# Shaping a nanobody against archaeal initiation factor 5A

The target is archaeal translation initiation factor 5A, a small protein that assists the ribosome in protein synthesis. The site spans several strands and their neighboring loops, where a tyrosine, a tryptophan and a set of isoleucines lie among lysines and acidic residues.

The target sequence, which may cover only one domain: METKFAAVTSLRKGSYIVIDDKPCIIKSMDISKTGKHGHAKARIEAIGLIDGQKRVIVKPGHENVPVPIIEKRRAQVLSINEHANIMDMETYETFSAEVDEEIKGQIKEGKQVEYWKISGKNIIKRVV

The starting nanobody: EVQLVESGGGLVQAGGSLRLSCVASGIDLELNSVAWYRQPPGNERDWVATIWLGLTFYADSVKGRFTVSRDNAKNTLYLQMNSLEPEDTATYYCWDAFNEIWGQGTLVTVSS

This is the structural model for those sequences.
């Protein structure tokens, strides 16, 4: 999945983190000083958002870790069939996007929408 | 208090359809990752489907037959199950990743 890096010290309970290429939510994080060099260690307990699996990792306190990229972008609706076909307003690339169930009745060809790009998937969240 | 309550299970013949509901209270389903799991008799719970930020994910065994959806106004998660097979027989649970809360389950029995 597409990721960016964040410092471990910028994360907390409820933050997203990617572990084993899977999106997770942090359930607890304990920071302790355990080495003779004074380096902090963070023990992170997280739950997989898709698979529900508990994961525990230990990282140096200032290490960078992968986190999900969540982008909010503007697009124009080109056509609607089983999916919405949209054109990004900055790149002019066209592609299919899922439509959030709550707004399906509001989208029409030609309307501008906000879509979210999450882990390589695109979903239309609102009409602009 | 956070609760998840499943309903809609029952007995159905192979090839049939059922729609399961999971009503949530004390949580906002739109902001969370919520999933369906199933536990076949005498077996472990298996992941079925997840909705996260409006995106849907499916186990390979149910792709094309099951559809997960959400009604945020009713704070309810749905699982539409089509083309049911006897191997789909299980107790179905909804699960909230943030609170780590399970519902009580609803039994689905698919006869041949």
């Amino acid at each position: 999945m597409e990721t960016k890096f964040a410092a471990v010290t910028s994360l907390r309970k409820g933050s997203y983190i990617v572990i084993d290429d899977k999106p997770c939510i942090i359930k607890s994080m304990d920071i302790s000083k355990t080495g003779k060099h004074g380096h902090a260690k963070a023990r992170i307990e997280a739950i997989g958002l898709i698979d529900g699996q508990k994961r525990v990792i230990v990282k140096p306190g200032h290490e960078n870790v992968p986190v999900p990229i969540i982008e909010k972008r503007r697009a124009q609706v080109l056509s609607i069939n089983e999916h919405a076909n949209i054109m990004d307003m900055e790149t002019y690339e066209t592609f299919s996007a899922e439509v959030d169930e709550e707004i399906k009745g509001q989208i029409k060809e030609g309307k501008q929408v906000e879509y979210w790009k999450i882990s390589g998937k695109n979903i239309i969240k609102r009409v602009v | 208090e956070v609760q998840l309550v499943e309903s809609g299970g029952g007995l159905v013949q192979a090839g049939g359809s059922l729609r399961l509901s999971c009503v949530a209270s004390g949580i906002d389903l739109e902001l969370n990752s919520v999933a369906w799991y199933r536990q076949p008799p005498g077996n472990e719970r298996d992941w079925v489907a997840t909705i996260w930020l409006g995106l849907t994910f499916y186990a390979d065994s149910v792709k094309g037959r099951f559809t997960v959806s959400r009604d945020n106004a009713k704070n309810t998660l749905y699982l539409q199950m089509n083309s049911l097979e006897p191997e789909d027989t299980a107790t179905y649970y909804c699960w909230d990743a943030f609170n780590e809360i399970w519902g009580q389950g609803t039994l689905v029995t698919v006869s041949s």

Every structure and binding outcome here is predicted by computer, and none is measured. Residues are numbered sequentially along each chain, without an antibody numbering scheme. Each mutant is built from, and compared with, the best design so far, called the parent.

## The CDR2 and CDR3 contact patches

The first mutant is L53R+T56P, both in the nanobody's CDR2 loop. Leu53 rests against target Ile118, while Thr56 only grazes target Glu98 and Lys121.

Computed binding goes down sharply, and no reliable complex emerges. Arginine may be a poor partner for the nonpolar Ile118, or proline may distort the loop. The starting design remains the parent.

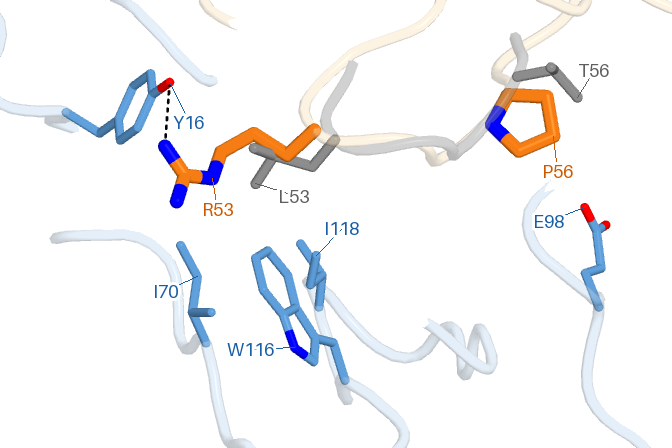
L53R+T56P is shown with old side chains in gray, new ones in orange, and target residues, including Glu98, Trp116 and Ile118, in blue. These views use one predicted model apiece and draw its polar contacts as dashes; the text goes by what most predictions agree on, which may be fewer bonds.

In CDR3, E100W replaces a glutamate that forms a salt bridge with target Lys27 and also lies against target Ile47.

Predicted binding is improved, and this mutant becomes the parent. Trp100 lies against target Lys13, Ile26 and Lys27. Elsewhere, nanobody Thr50 gains a hydrogen bond to the backbone of target Leu49, while nanobody Asn72 and Phe98 lose backbone hydrogen bonds. Lysine carries its charge on a long hydrocarbon stem, and covering such stems with a broad ring may be worth more than the salt bridge.

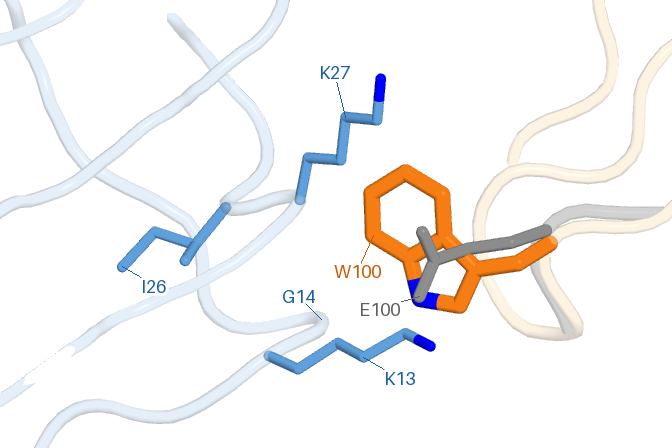
E100W is overlaid on its parent beside target Lys13, Gly14, Ile26 and Lys27.

E30I+W52Q spans two loops. Glu30, in CDR1, sits near the similarly charged target Glu102. Trp52, in CDR2, hydrogen-bonds to target Tyr16 and nestles among that ring and target Pro23, Leu49, Pro68 and Ile118.

The predicted effect is strongly negative, with no dependable placement of the nanobody, so the parent stays. Glutamine can form hydrogen bonds but cannot cover a hydrophobic patch as tryptophan does. That is the likelier cause, although the change at position 30 may contribute.

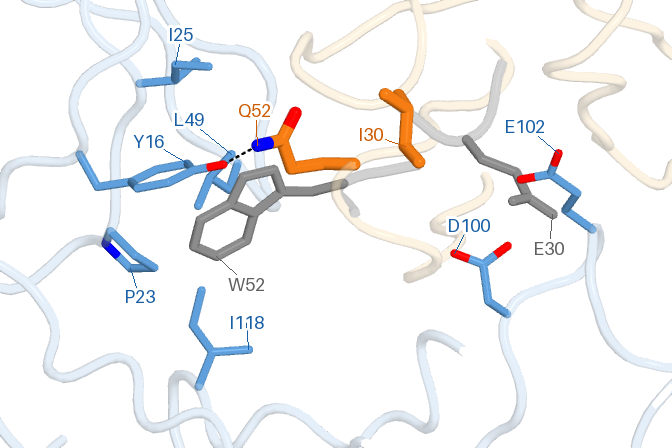
E30I+W52Q appears with target residues including Tyr16, Pro23, Leu49, Glu102 and Ile118.

E30N+W100G again replaces the glutamate near target Glu102, along with the tryptophan that covers target Lys13, Ile26 and Lys27.

The pair is computed to be unfavorable and is dropped. Asn30 finds no lasting partner, and Gly100 only brushes target Lys27. Losing the ring probably outweighs any relief from charge repulsion.

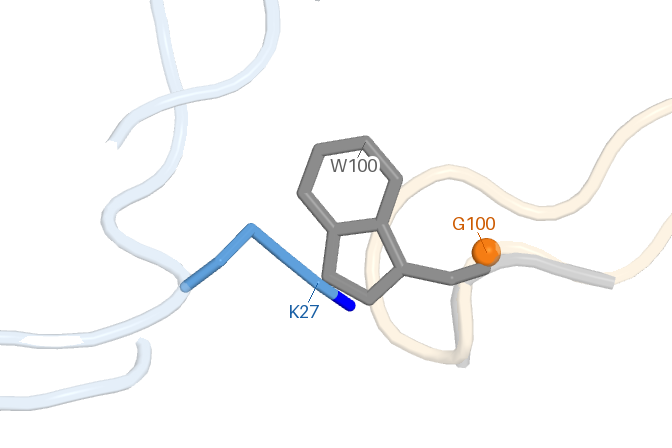
The W100G change is overlaid on its parent next to target Lys27.

## Around target Tyr16, Ile25 and Trp116

W95L+F98H alters two aromatic residues in CDR3. Trp95 leans on target Ile47, while Phe98 has no consistent contact in the current parent.

Computed binding goes up, and both changes carry forward. Leu95 makes no stable contact, but His98 settles against target Tyr16 and Ile25, hydrogen-bonding to that tyrosine and to the backbone of target Gly14. Nanobody Arg70 also gains a salt bridge to target Asp100, and nanobody Asn99 a backbone hydrogen bond to target Lys13. A ring with polar atoms plausibly suits this partly polar spot, though the effects of the two changes cannot be separated.

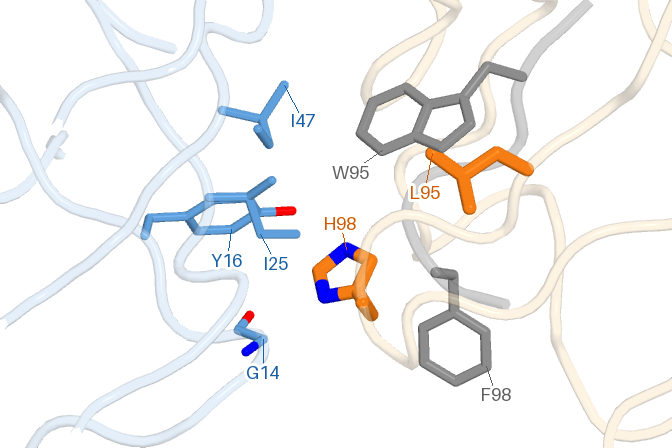
W95L+F98H is drawn with target Gly14, Tyr16, Ile25 and Ile47.

Next comes L53F+N99D. Leu53 now touches target Ile70, Trp116 and Ile118, and its backbone hydrogen-bonds to target Lys125. Asn99, in CDR3, holds target Lys13 through its backbone.

Predicted binding is essentially unchanged, and the parent is kept. Phe53 preserves the leucine's contacts and also reaches target Tyr16, while Asp99 keeps the backbone bond. The patch seems to accept a larger hydrophobic residue with no clear reward.

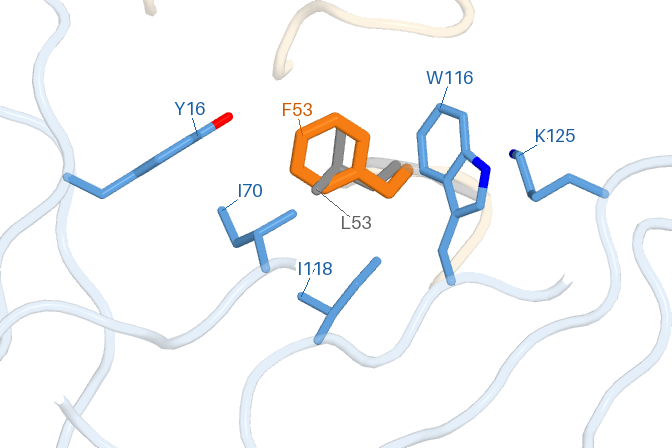
L53F is shown among target Tyr16, Ile70, Trp116, Ile118 and Lys125.

S33A+A97V makes two small substitutions. Ser33, in CDR1, lightly touches target Ile25 and Leu49, and Ala97, in CDR3, sits on that same Ile25.

This mutant is predicted to improve binding and takes over as parent. Both new residues keep the same partners, and nanobody His98 loses its hydrogen bond to target Tyr16, so the contacts offer no clear explanation. One possibility is that slightly more hydrophobic side chains fit better around the isoleucine.

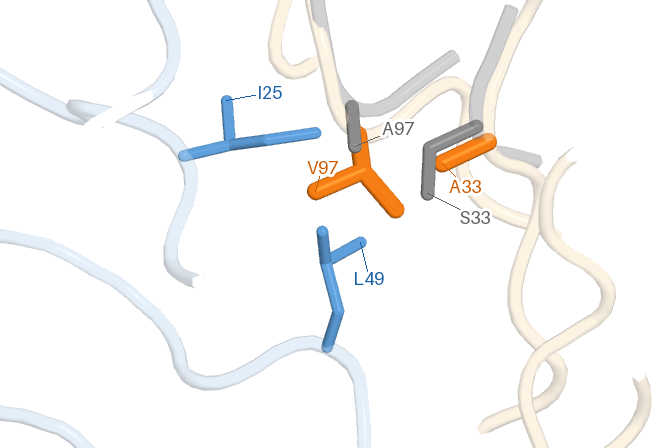
S33A+A97V appears beside target Ile25 and Leu49.

In L31F+L53I, the CDR1 residue Leu31 starts out just skimming target Tyr16 and Trp116. Leu53 still meets target Ile70, Trp116 and Ile118, with its backbone bonded to target Lys125.

Predicted binding is reduced, and neither change is kept. Phe31 reaches target Lys72 and Trp116, but Ile53 loses both Ile70 and the backbone bond, and nanobody Leu55 comes away from target Ile118. Isoleucine branches closer to the backbone than leucine or phenylalanine, which may unsettle CDR2. The bulkier Phe31 could also be responsible.

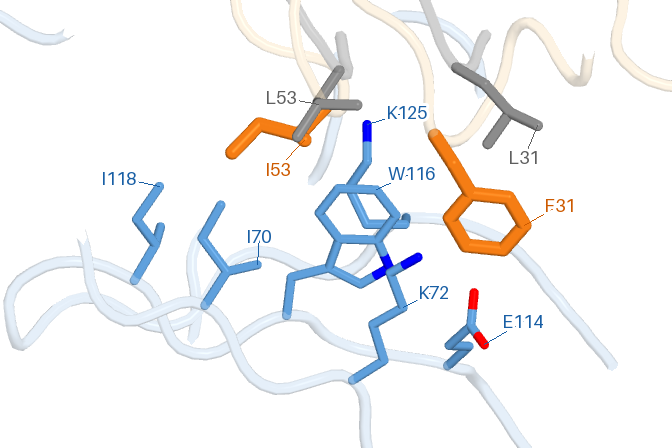
L31F+L53I is drawn with target residues including Ile70, Lys72, Trp116, Ile118 and Lys125.

## The hydrophobic row of CDR2 and the middle of CDR3

F57L+N99L puts leucine at two positions. Phe57, in CDR2, lies against target Ile50 and Lys121, and Asn99 makes its backbone bond to target Lys13.

The mutant is computed to be highly unfavorable, with no convincing bound arrangement, and is discarded. Leucine may be an inadequate substitute for the flat ring at 57, or a nonpolar residue at 99 may disturb CDR3.

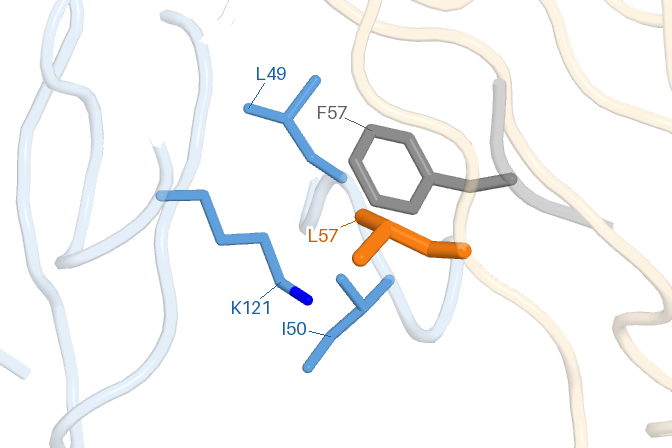
F57L is shown near target Leu49, Ile50 and Lys121.

L53K+V97L changes the leucine seated on target Ile70, Trp116 and Ile118, together with the valine on target Ile25.

Computed binding goes down steeply and the nanobody cannot be placed with confidence, so the parent stands. As with arginine earlier, a positive charge at 53 would face hydrophobic residues and the nearby target Lys125. Both of those mutants carry a second change, however, and here Leu97 may be too large for its space.

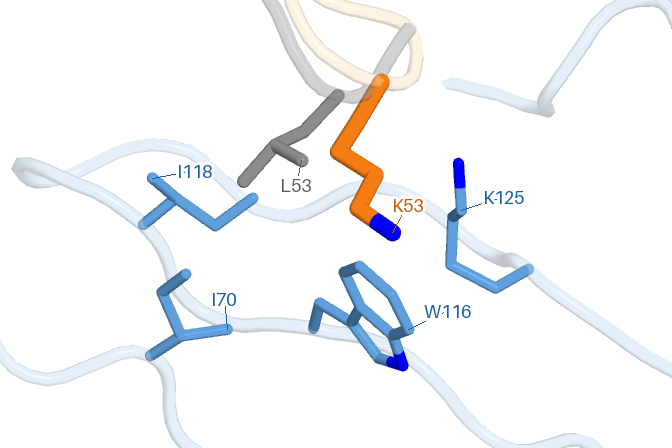
L53K is laid onto the parent's pose with target Ile70, Trp116, Ile118 and Lys125.

L55I is a single change in CDR2, where Leu55 fits against target Ile118, Lys121 and Ile123.

The predicted effect is negative, and leucine stays. Ile55 keeps both target isoleucines but loses Lys121. Since leucine and isoleucine are isomers, shape appears to matter here as well as hydrophobicity.

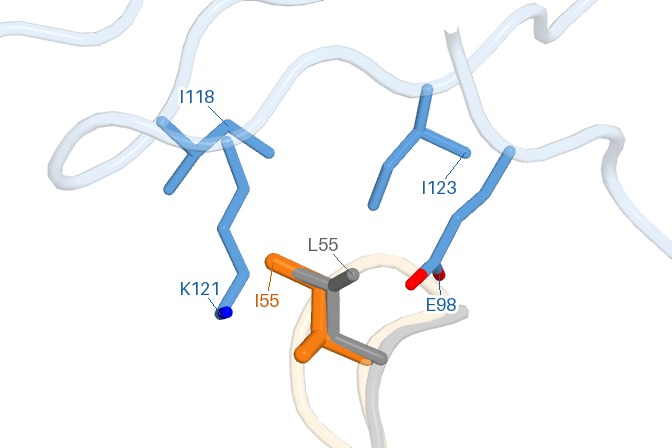
L55I appears with target Glu98, Ile118, Lys121 and Ile123.

E30N+H98D removes an acid from CDR1 and adds one to CDR3. Glu30 now rests against target Lys125, close to the like charge of target Asp100. His98 bonds to the backbone of target Gly14 and touches target Tyr16 and Ile25.

Predicted binding is greatly reduced, leaving no trustworthy complex to inspect, and the mutant is set aside. Aspartate lacks histidine's ring and normally cannot donate a hydrogen bond from its side chain, so it is the likelier culprit. A cost from Asn30 cannot be excluded.

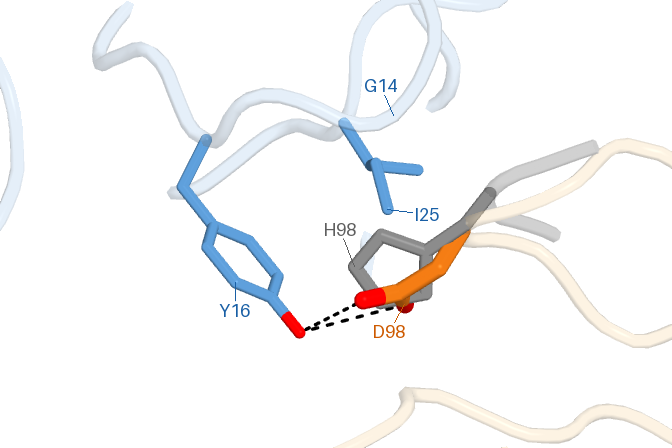
H98D is drawn beside target Gly14, Tyr16 and Ile25.

L55G removes the side chain that meets target Ile118, Lys121 and Ile123.

It is predicted to impair binding severely and is not kept. Gly55 makes only glancing contact with Lys121 and Ile123. The backbone bonds from nanobody Leu53 to target Lys125 and from nanobody Asn99 to target Lys13 also disappear. Lost packing and a more flexible loop may together loosen the wider interface.

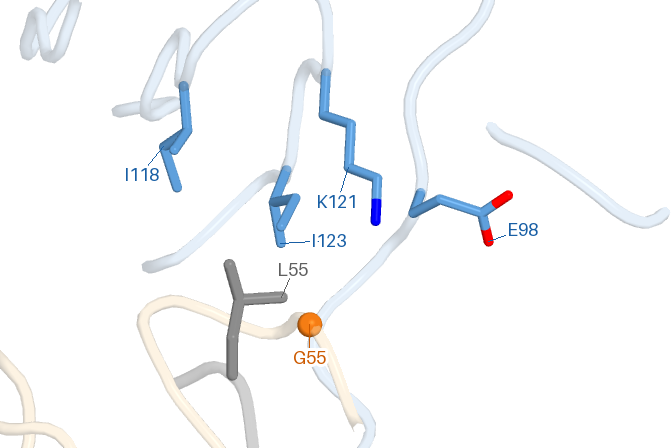
L55G is shown with target Glu98, Ile118, Lys121 and Ile123.

L55D swaps the same leucine, seated between the two target isoleucines and Lys121, for a short acidic residue.

Computed binding goes down, so the parent again stays. Asp55 forms no lasting contact, even with the lysine, and the nanobody shifts. Its Thr50 and His98 gain contacts, but its Trp52 leaves target Ile118, and its bonds to target Lys125 and Asp100 break. A charge seems ill suited to this mostly nonpolar spot, though the contacts do not make clear why glycine costs more.

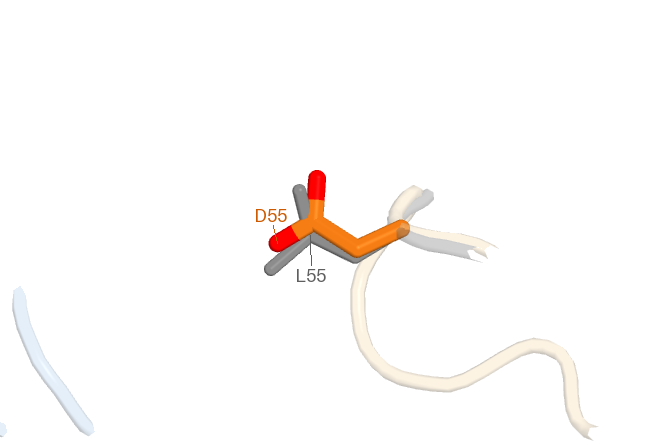
L55D is overlaid on its parent, with no target residues drawn.

F57Y adds a hydroxyl to the ring that lies against target Ile50 and Lys121.

The predicted effect is about neutral, and phenylalanine is retained. Tyr57 touches the same residues, which suggests that the ring does the work and the hydroxyl adds little.

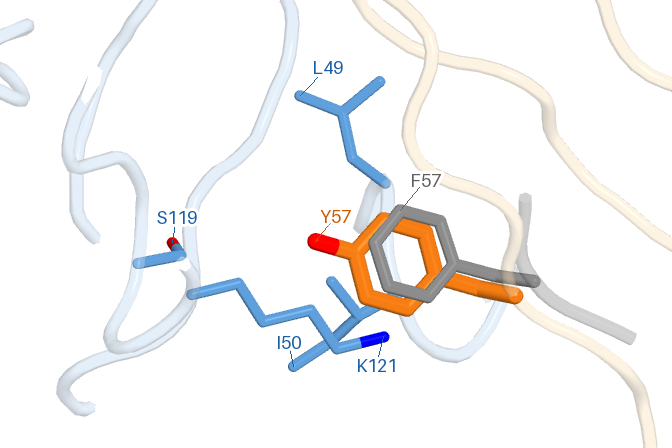
F57Y appears near target Leu49, Ile50, Ser119 and Lys121.

V97P+N99D returns to CDR3, where Val97 sits on target Ile25 and the Asn99 backbone bonds to target Lys13.

The combination is computed to be unfavorable and is not adopted. Pro97 still meets Ile25, but Asp99 loses the bond and scarcely reaches Lys13. Because Asp99 keeps that bond when paired with L53F, the likelier cause is proline constraining the loop.

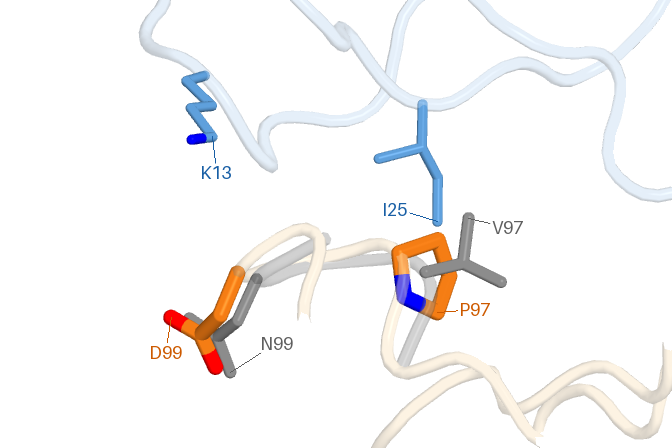
V97P+N99D is drawn with target Lys13 and Ile25.

## The whole interface

The best design is S33A+W95L+A97V+F98H+E100W. Its predicted binding is greatly improved over the start, and its interface is modelled with confidence.

The final sequence: EVQLVESGGGLVQAGGSLRLSCVASGIDLELNAVAWYRQPPGNERDWVATIWLGLTFYADSVKGRFTVSRDNAKNTLYLQMNSLEPEDTATYYCLDVHNWIWGQGTLVTVSS

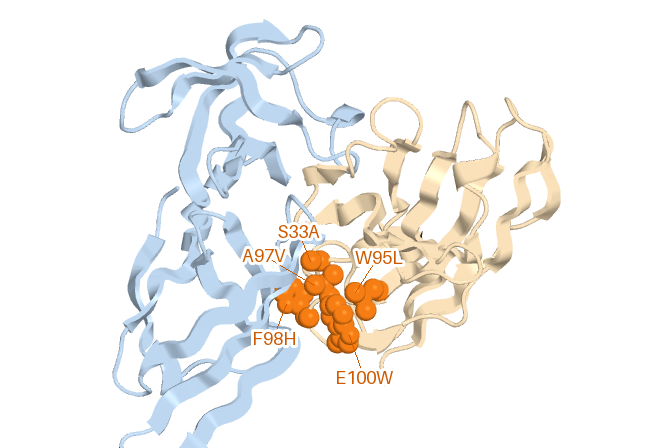
The final complex shows the target in pale blue and the nanobody in pale orange, with side chains that differ from the start as orange spheres.

The predictions favor a hydrophobic CDR2 with particular shapes. Trp52 covers the target patch around Tyr16, Pro23 and Leu49. Position 53 takes leucine or phenylalanine against target Ile70, Trp116 and Ile118, and position 57 takes phenylalanine or tyrosine against target Ile50 and Lys121. The clearest preference is for leucine at 55, where each replacement tried lowers computed binding on its own.

In CDR3, they favor a compact nonpolar residue at 97 on target Ile25, histidine at 98 beside target Gly14 and Tyr16, and a backbone at 99 that can reach target Lys13. Position 100 does best with tryptophan, which in the final model rests on target Lys27 and Ile47. The nanobody framework adds contacts that no mutant tests: Trp47 against the target's Ile50 loop, and Arg70 and Asn72 along its acidic stretch from Asp100 to Glu102.

The predictions argue against isoleucine, glycine or aspartate at 55. With less certainty, because those changes come in pairs, they also disfavor a positive charge or isoleucine at 53, proline at 56 or 97, and loss of the rings at 52, 57, 98 and 100.